# Binding around a phenylalanine on a TetR family regulator

A phenylalanine sits in the middle of this binding site, with isoleucines on one side and a histidine and a tyrosine on the other. It belongs to our target, a TetR family transcriptional regulator from Bacillales, and a 64-residue minibinder approaches it with two helices. All structures and outcomes here are model predictions, and none has been tested experimentally.

Target sequence: MQAAIRTLDEIGYARASLAQIAKRAGISTALISYHFADKLDLMNHLLINLLQSTSRYVTERVNREQTPEQKLNAFIRASLEYLRDHPDRSIALIEIIFHARTPDNVPYYRMDDEDEDPLLQLLRNILREGQQQGVFGDFHPDAMAHFIQGAINEYMLDNSMARRLDLDTYSDELIRIVNRAVKKNSRG

Starting binder: MSEAEEEILEALIDEYNEARAAGDREALERLREIVRAYLRRSDGSPKFRRYLSLALFVVERMLR

Backbone model:
């Protein structure tokens, strides 16, 4: 797995091959071909592993918390930590997503997958839990989940922001703003 | 995602692959600005905007 991640980060999906990955792993092409039928097979296994690893990292940290507020804070912090600590995995995932195809040779980005983001579902569920418990106010949970995810992603997208604000500062500010936005409003 | 948005995304991915393979920093810089321009629009579908954000992420890393 790690050699495949390095290969994708270094040379991209188009140039990656079983032979290139085997070279970086220090194993024979024959050994890698024993486990994977071809490049598509390896990349689909890697895609599944990367999605599960990201989802597991965030979910585990959310599940350590007891209250919806604590879970929301953990979601935000864990998501930003993963992006910071694993940029190579993020690049590899994006490379696969851009080039992966179904067995019918349809690019994954052309497929309808609205219900396939488990992290967005987790965030939505945290928000609904807080509303059901009466600790979060009245808002559209799907819209709020997208706002929060967008703000998390913005740190990744803006190089000038990352140079001016370290991750811990950005996390603290985002958590503060989001908690004000979701808090039950006695005026409402 | 609309068929037009899918065609735009496909073209951007092709340009990214070409620019990366050639080591063409100027092409990557132009691609970054094109992606940013699309993200500034208010009328893109959520899925399209997500893929544009991913494209921006990889382009920014390649330019580091």
């Amino acid at each position: 797995m790690q050699a495949a991640i390095r290969t994708l980060d270094e040379i991209g999906y188009a140039r990656a091959s079983l032979a290139q990955i085997a070279k970086r792993a220090g194993i024979s092409t024959a050994l890698i071909s024993y486990h994977f039928a071809d490049k598509l097979d390896l990349m689909n296994h890697l895609l599944i592993n990367l999605l599960q690893s990201t989802s597991r990292y965030v979910t585990e940290r959310v599940n350590r918390e007891q209250t919806p507020e604590q879970k929301l804070n953990a979601f935000i912090r864990a998501s930003l930590e993963y992006l910071r600590d694993h940029p190579d995995r993020s690049i590899a995932l994006i490379e696969i997503i851009f080039h992966a195809r179904t067995p019918d040779n349809v690019p994954y980005y052309r497929m309808d997958d609205e219900d396939e983001d488990p992290l967005l579902q987790l965030l939505r569920n945290i928000l609904r839990e807080g509303q059901q418990q009466g600790v979060f106010g009245d808002f559209h949970p799907d819209a709020m989940a997208h706002f929060i995810q967008g703000a998390i992603n913005e740190y990744m997208l803006d190089n000038s922001m990352a140079r001016r604000l370290d991750l811990d500062t950005y996390s603290d500010e985002l958590i503060r703003i989001v908690n004000r936005a979701v808090k039950k409003n006695s005026r409402g | 995602m609309s068929e037009a948005e899918e065609e735009i995304l496909e073209a951007l991915i092709d340009e990214y692959n070409e620019a990366r393979a050639a080591g063409d920093r100027e092409a990557l810089e132009r691609l970054r600005e094109i992606v940013r321009a699309y993200l500034r629009r208010s009328d893109g579908s959520p899925k399209f905007r997500r893929y544009l954000s991913l494209a921006l992420f990889v382009v920014e890393r390649m330019l580091r």

Helix 1 of the binder runs past the target's Arg110, Tyr109, Phe98, His99 and Glu95. Helix 3 covers the target's Ile91, Ile94 and Leu157 and meets Phe98 too. Each variant is compared with the template, the best design up to that point.

## Where the two helices meet the target

What does Glu6→Asp + Ala55→Val do to the binder? Computed binding stays about level, and the template is unchanged. The shorter Asp6 loses the salt bridge to the target's Arg110, while Val55 rests on the target's Phe98 as alanine did. The mutations could be individually harmless, or they could offset each other.

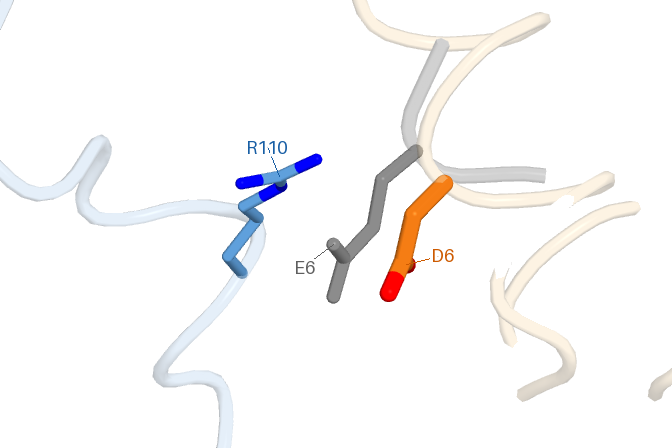
Glu6→Asp beside the target's Arg110, with the old side chain in gray, the new one in orange and target residues in blue. Here and below, any dashes link polar atoms that lie close in one sampled model; the text goes by what most predictions agree on, which may be fewer bonds.

How about Phe57→Tyr + Arg64→Val? This variant also ranks about the same and is set aside. Tyr57 keeps the target's Ile91, Ile94 and Met156 but gives up Ser90 and Leu157, so the added hydroxyl brings no evident benefit. Neither residue at binder position 64 makes a lasting contact.

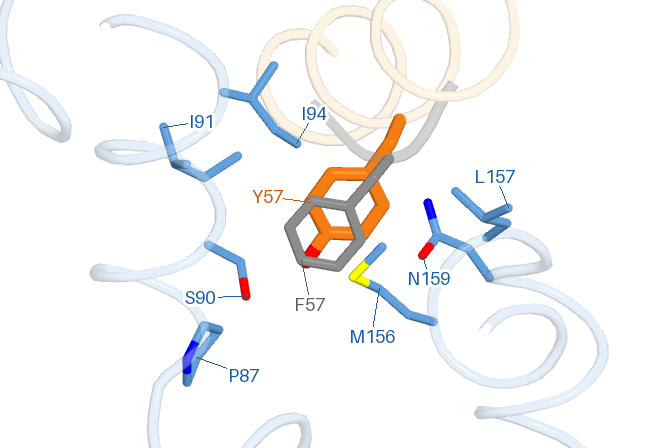
Phe57→Tyr among the target's Ser90, Ile91, Ile94, Met156 and Leu157.

What follows from Ile13→Met + Asn17→Gln? The pair comes out behind in the prediction. In the template, Ile13 lies against the target's Phe98 and Tyr109, and Asn17 hydrogen-bonds to the target's His99. Both replacements are longer and more flexible, but the model cannot place this binder reliably, so the cause stays open.

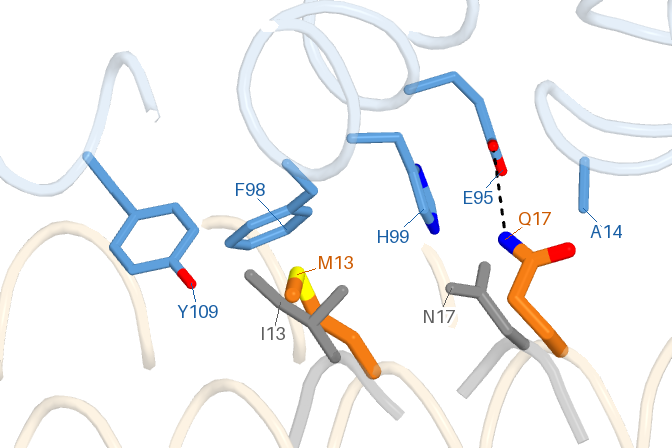
Ile13→Met + Asn17→Gln near the target's Phe98, His99 and Tyr109.

And Val58→Leu? Computed binding goes up, making this the new template. Valine touches the target's Ile91 and Ile94, whereas leucine keeps Ile94 and extends to Glu95 and Phe98. The extra carbon probably helps fill the space beside the aromatic ring.

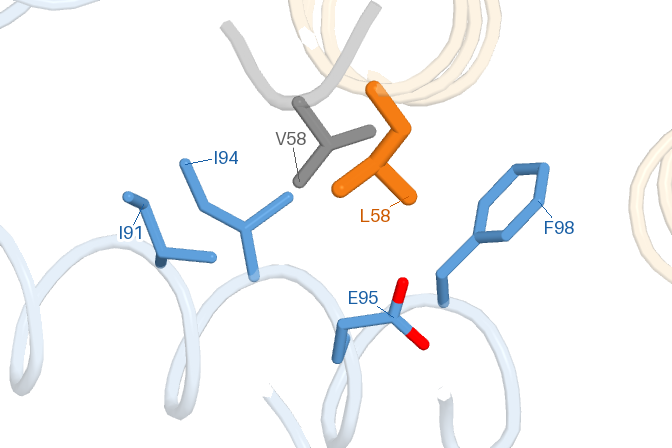
Val58→Leu with the target's Ile91, Ile94, Glu95 and Phe98.

## Around the target's His99 and Tyr109

What happens with Asn17→Asp? The variant is more likely to bind, by the model, and Asp17 is carried forward. Both side chains touch the target's Ala14 and hydrogen-bond to its His99, so the contacts do not explain the gain. One possibility is that a carboxylate accepts that bond better than an amide of the same size.

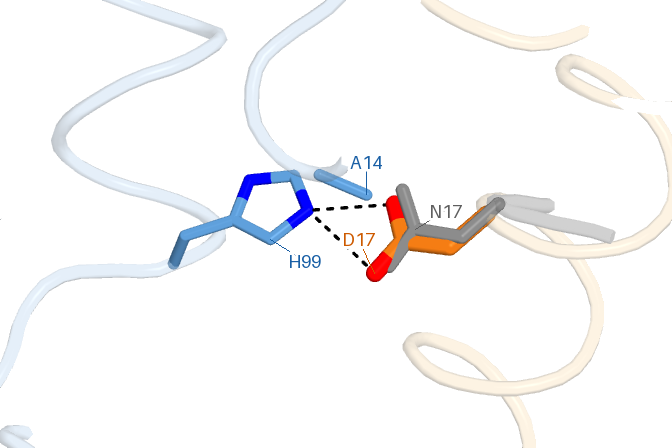
Asn17→Asp next to the target's Ala14 and His99.

Where does Tyr51→Asn + Arg61→His land? It ranks higher and becomes the template. Asn51 still touches the target's Phe98, and replaces packing against Tyr109 with a hydrogen bond to that residue's backbone. His61 stays against the target's Ile91 and trades a salt bridge with Asp9 for a hydrogen bond. Both smaller residues find polar partners, but the credit cannot be divided between them.

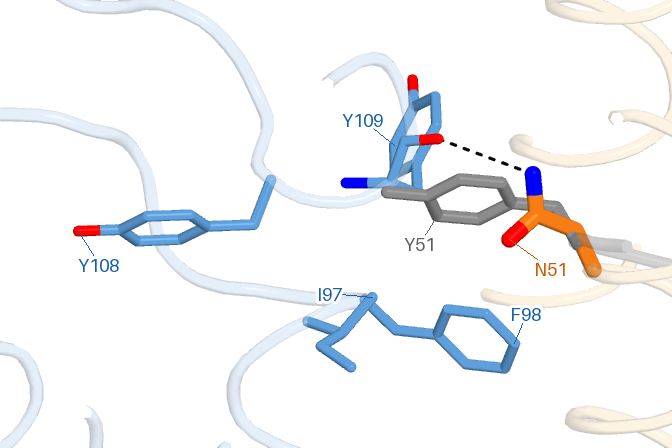
Tyr51→Asn near the target's Ile97, Phe98, Tyr108 and Tyr109.

What is the effect of Arg20→Ala? Computed binding drops steeply. Arginine hydrogen-bonds to the backbone of the target's Asp9 and Glu10, lies against Ile11 and Gly12, and forms a salt bridge with Glu95. Alanine only grazes the target's Arg15. The loss likely reflects how one long, positive side chain ties two parts of the target to the binder.

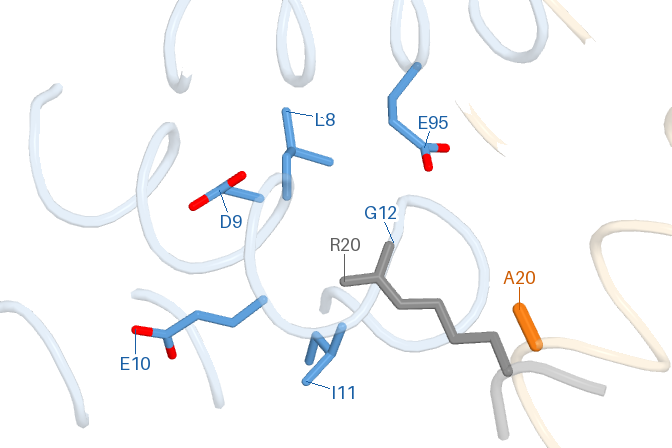
Arg20→Ala facing the target's Leu8, Asp9, Glu10, Ile11, Gly12 and Glu95.

How does Ile13→Leu compare? It is inferior by the score. Isoleucine reaches the target's Phe98, His99 and Tyr109, while leucine holds on to Phe98 alone. The two are isomers, which suggests that the position of the branch matters here, beyond simply being hydrophobic.

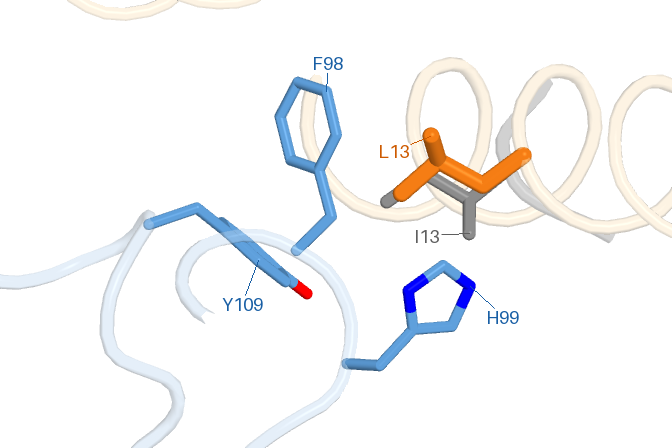
Ile13→Leu against the target's Phe98, His99 and Tyr109.

What about Asp17→Leu? The variant falls far behind in the prediction. Leucine still touches the target's His99 but cannot hydrogen-bond to it, and the contact with Ala14 disappears. Removing a negative charge near the target's Glu95 might sound helpful, yet the polar link to histidine appears to be worth much more.

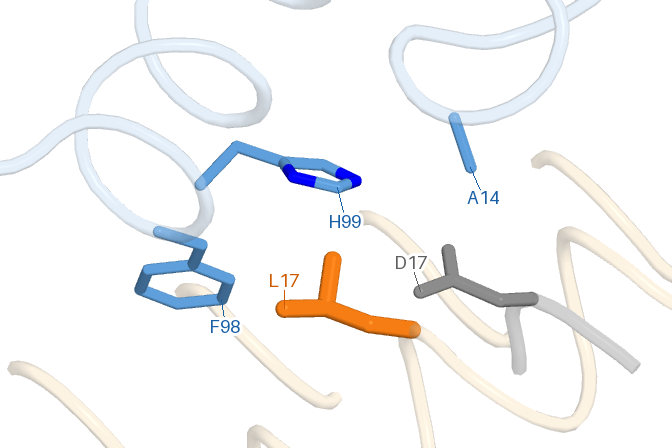
Asp17→Leu beside the target's Ala14, Phe98 and His99.

What does the model make of Glu10→Leu + Met62→Arg? The pair comes out ahead and is adopted as the template. Leu10 gives up a hydrogen bond to the target's Tyr109 but keeps the packing, and the binder's Glu6 now makes such a bond instead. Where Met62 had no regular partner, Arg62 forms a salt bridge with the target's Asp9 and bonds to its backbone. Either mutation, or both, could account for the gain.

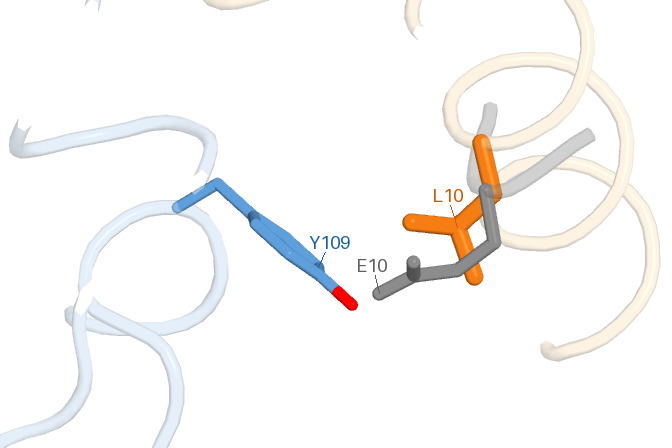
Glu10→Leu against the target's Tyr109.

How does Asp17→Gln + Leu63→Ser fare? It is much less likely to bind, by the model, which finds no dependable placement for it. The template's Asp17 bonds to the target's His99, while Leu63 only brushes the target's Asn159. That makes position 17 the likelier suspect, though glutamine is not tested alone.

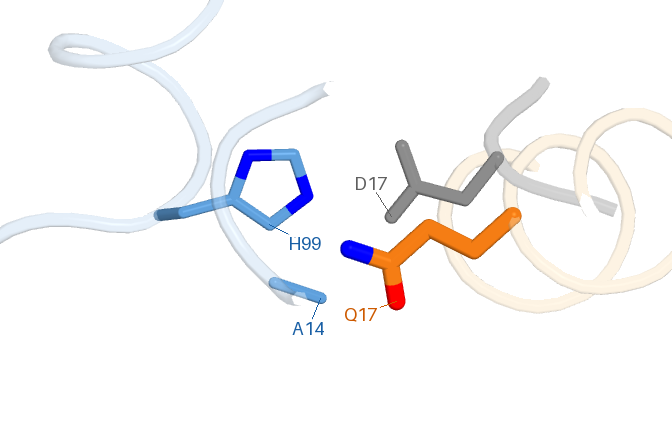
Asp17→Gln near the target's Ala14 and His99.

## The target's Arg110 edge and central patch

What comes of Glu6→Phe + Ile8→Thr? This variant ranks far lower. Phe6 leans on the target's Arg110 but loses glutamate's salt bridge to it, along with the hydrogen bond to Tyr109. The binder's Met1 and Leu10 also leave that tyrosine. Position 8 has no persistent target contact either way, although threonine could affect the binder's own helix.

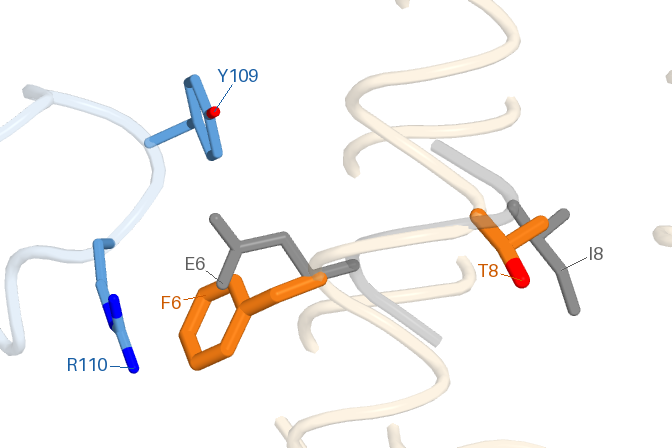
Glu6→Phe + Ile8→Thr, shown with the target's Tyr109 and Arg110.

Does Leu54→Met change the ranking? Hardly, so the template keeps leucine. Methionine covers the same target residues, Ile94, Ile97 and Phe98, and a new salt bridge between the binder's Arg50 and the target's Glu114 brings no clear advantage. This spot seems to accept either medium-sized hydrophobic side chain.

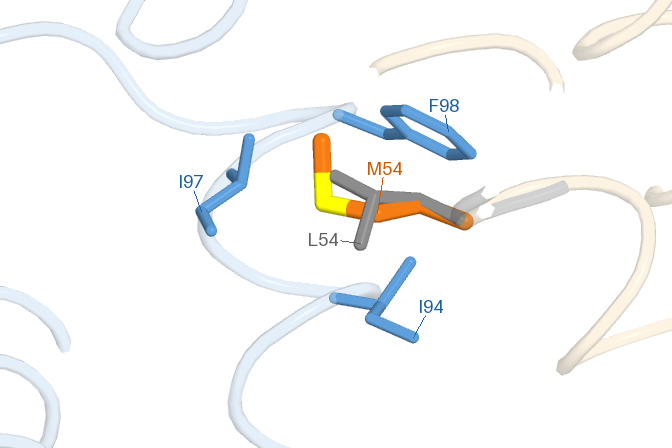
Leu54→Met over the target's Ile94, Ile97 and Phe98.

What does Glu6→Phe do by itself? Computed binding goes down sharply, so this mutation is enough for a large loss without Thr8. The ring touches the target's Tyr109 and Arg110 but makes neither polar bond, and a new salt bridge from the binder's Glu3 to Arg110 fails to compensate. Since Asp6 was tolerated in an earlier pair without its salt bridge, the trouble may lie in the ring's bulk or the lost Tyr109 bond as well.

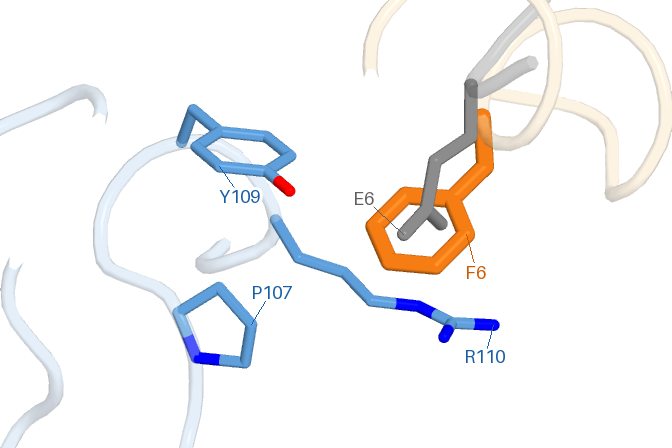
Glu6→Phe with the target's Pro107, Tyr109 and Arg110.

And Glu6→Phe + Leu9→Met? The result is again far inferior to the template by the score. Phe6 now also touches the target's Pro107, and Met9 adds the target's Phe98 to its contact with Tyr109. Glutamate's polar bonds are still missing, and the extra packing apparently cannot make up for its replacement.

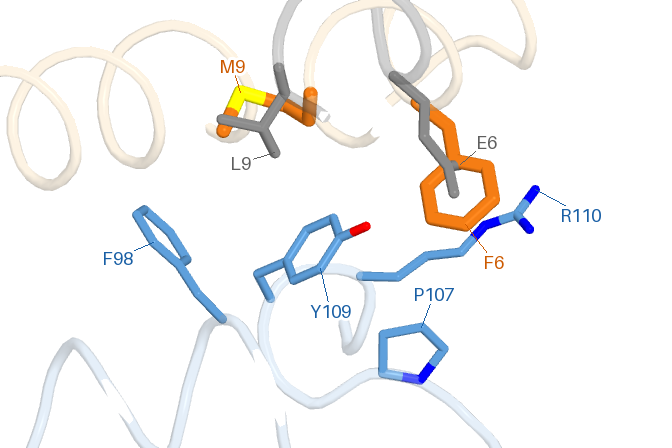
Glu6→Phe + Leu9→Met among the target's Phe98, Pro107, Tyr109 and Arg110.

## Toward the target's Leu157

How does Ala21→Ile + Ser53→Lys turn out? It comes out behind in the prediction. Ile21 settles against the target's Arg15 and Lys53 against its Leu157, both barely reached before. Meanwhile, the binder's Leu56 loses Leu157, and its Glu60 loses a backbone hydrogen bond to the target's Asn159. The added bulk may displace useful contacts, though neither mutation can be singled out.

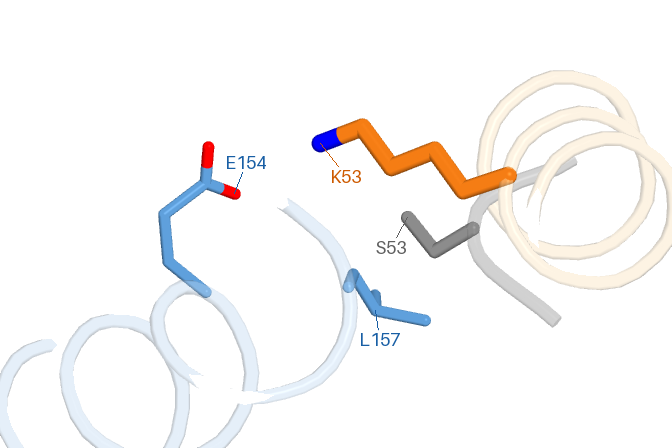
Ser53→Lys near the target's Glu154 and Leu157.

Where does Asp17→Thr + Phe57→Val rank? Lower than the template. Thr17 loses the hydrogen bond to the target's His99. Val57 retains the target's Ile94, Met156 and Leu157 but no longer reaches Leu83, Ser90 or Ile91. A missing polar bond and a less filled pocket are both plausible causes.

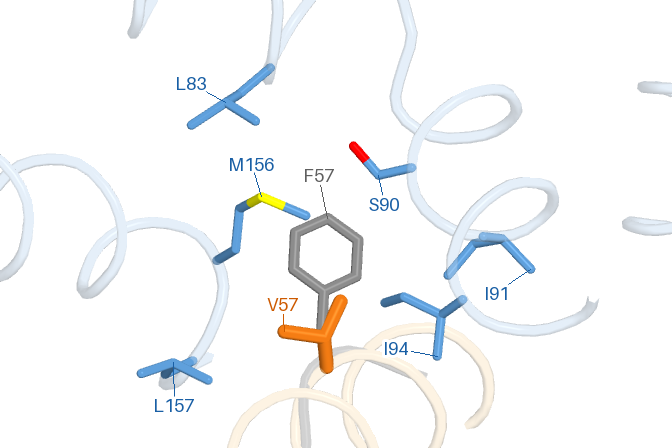
Phe57→Val among the target's Leu83, Ser90, Ile91, Ile94, Met156 and Leu157.

## What this target asks of a binder

The best design carries Glu10→Leu + Asn17→Asp + Tyr51→Asn + Val58→Leu + Arg61→His + Met62→Arg. It ranks far higher than the start, and its predicted interface is confident.

Final binder: MSEAEEEILLALIDEYDEARAAGDREALERLREIVRAYLRRSDGSPKFRRNLSLALFLVEHRLR

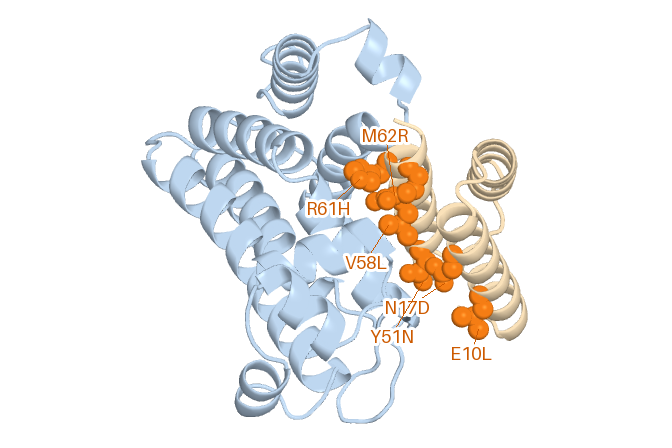
The whole final complex, with the target in pale blue, the binder in pale orange and side chains that differ from the start as orange spheres.

The predictions favor a closely fitted hydrophobic center. Around the target's Phe98 and Ile94, that means isoleucine at binder position 13, leucine at 58, and leucine or methionine at 54. The binder's Phe57 spans the pocket between the target's Ile91 and Met156, and tyrosine there is tolerated in the one pair tested.

Around that center, they favor specific polar partners: the binder's Arg20 for the target's Glu95 and the backbone near Asp9, Asp17 for the target's His99, and Glu6 for the target's Tyr109 and Arg110. The binder's Asn51, His61, Arg62 and Leu10 add contacts with the target's Tyr109 or Asp9, but their support comes only from paired mutations.

By the model, the changes to avoid are trimming the binder's Arg20 to alanine, placing leucine at 13 or 17, and putting phenylalanine at 6. Extra bulk at 21 and 53 together is also disfavored. At the rim of this site, added packing looks like a poor substitute for a well-placed hydrogen bond or salt bridge.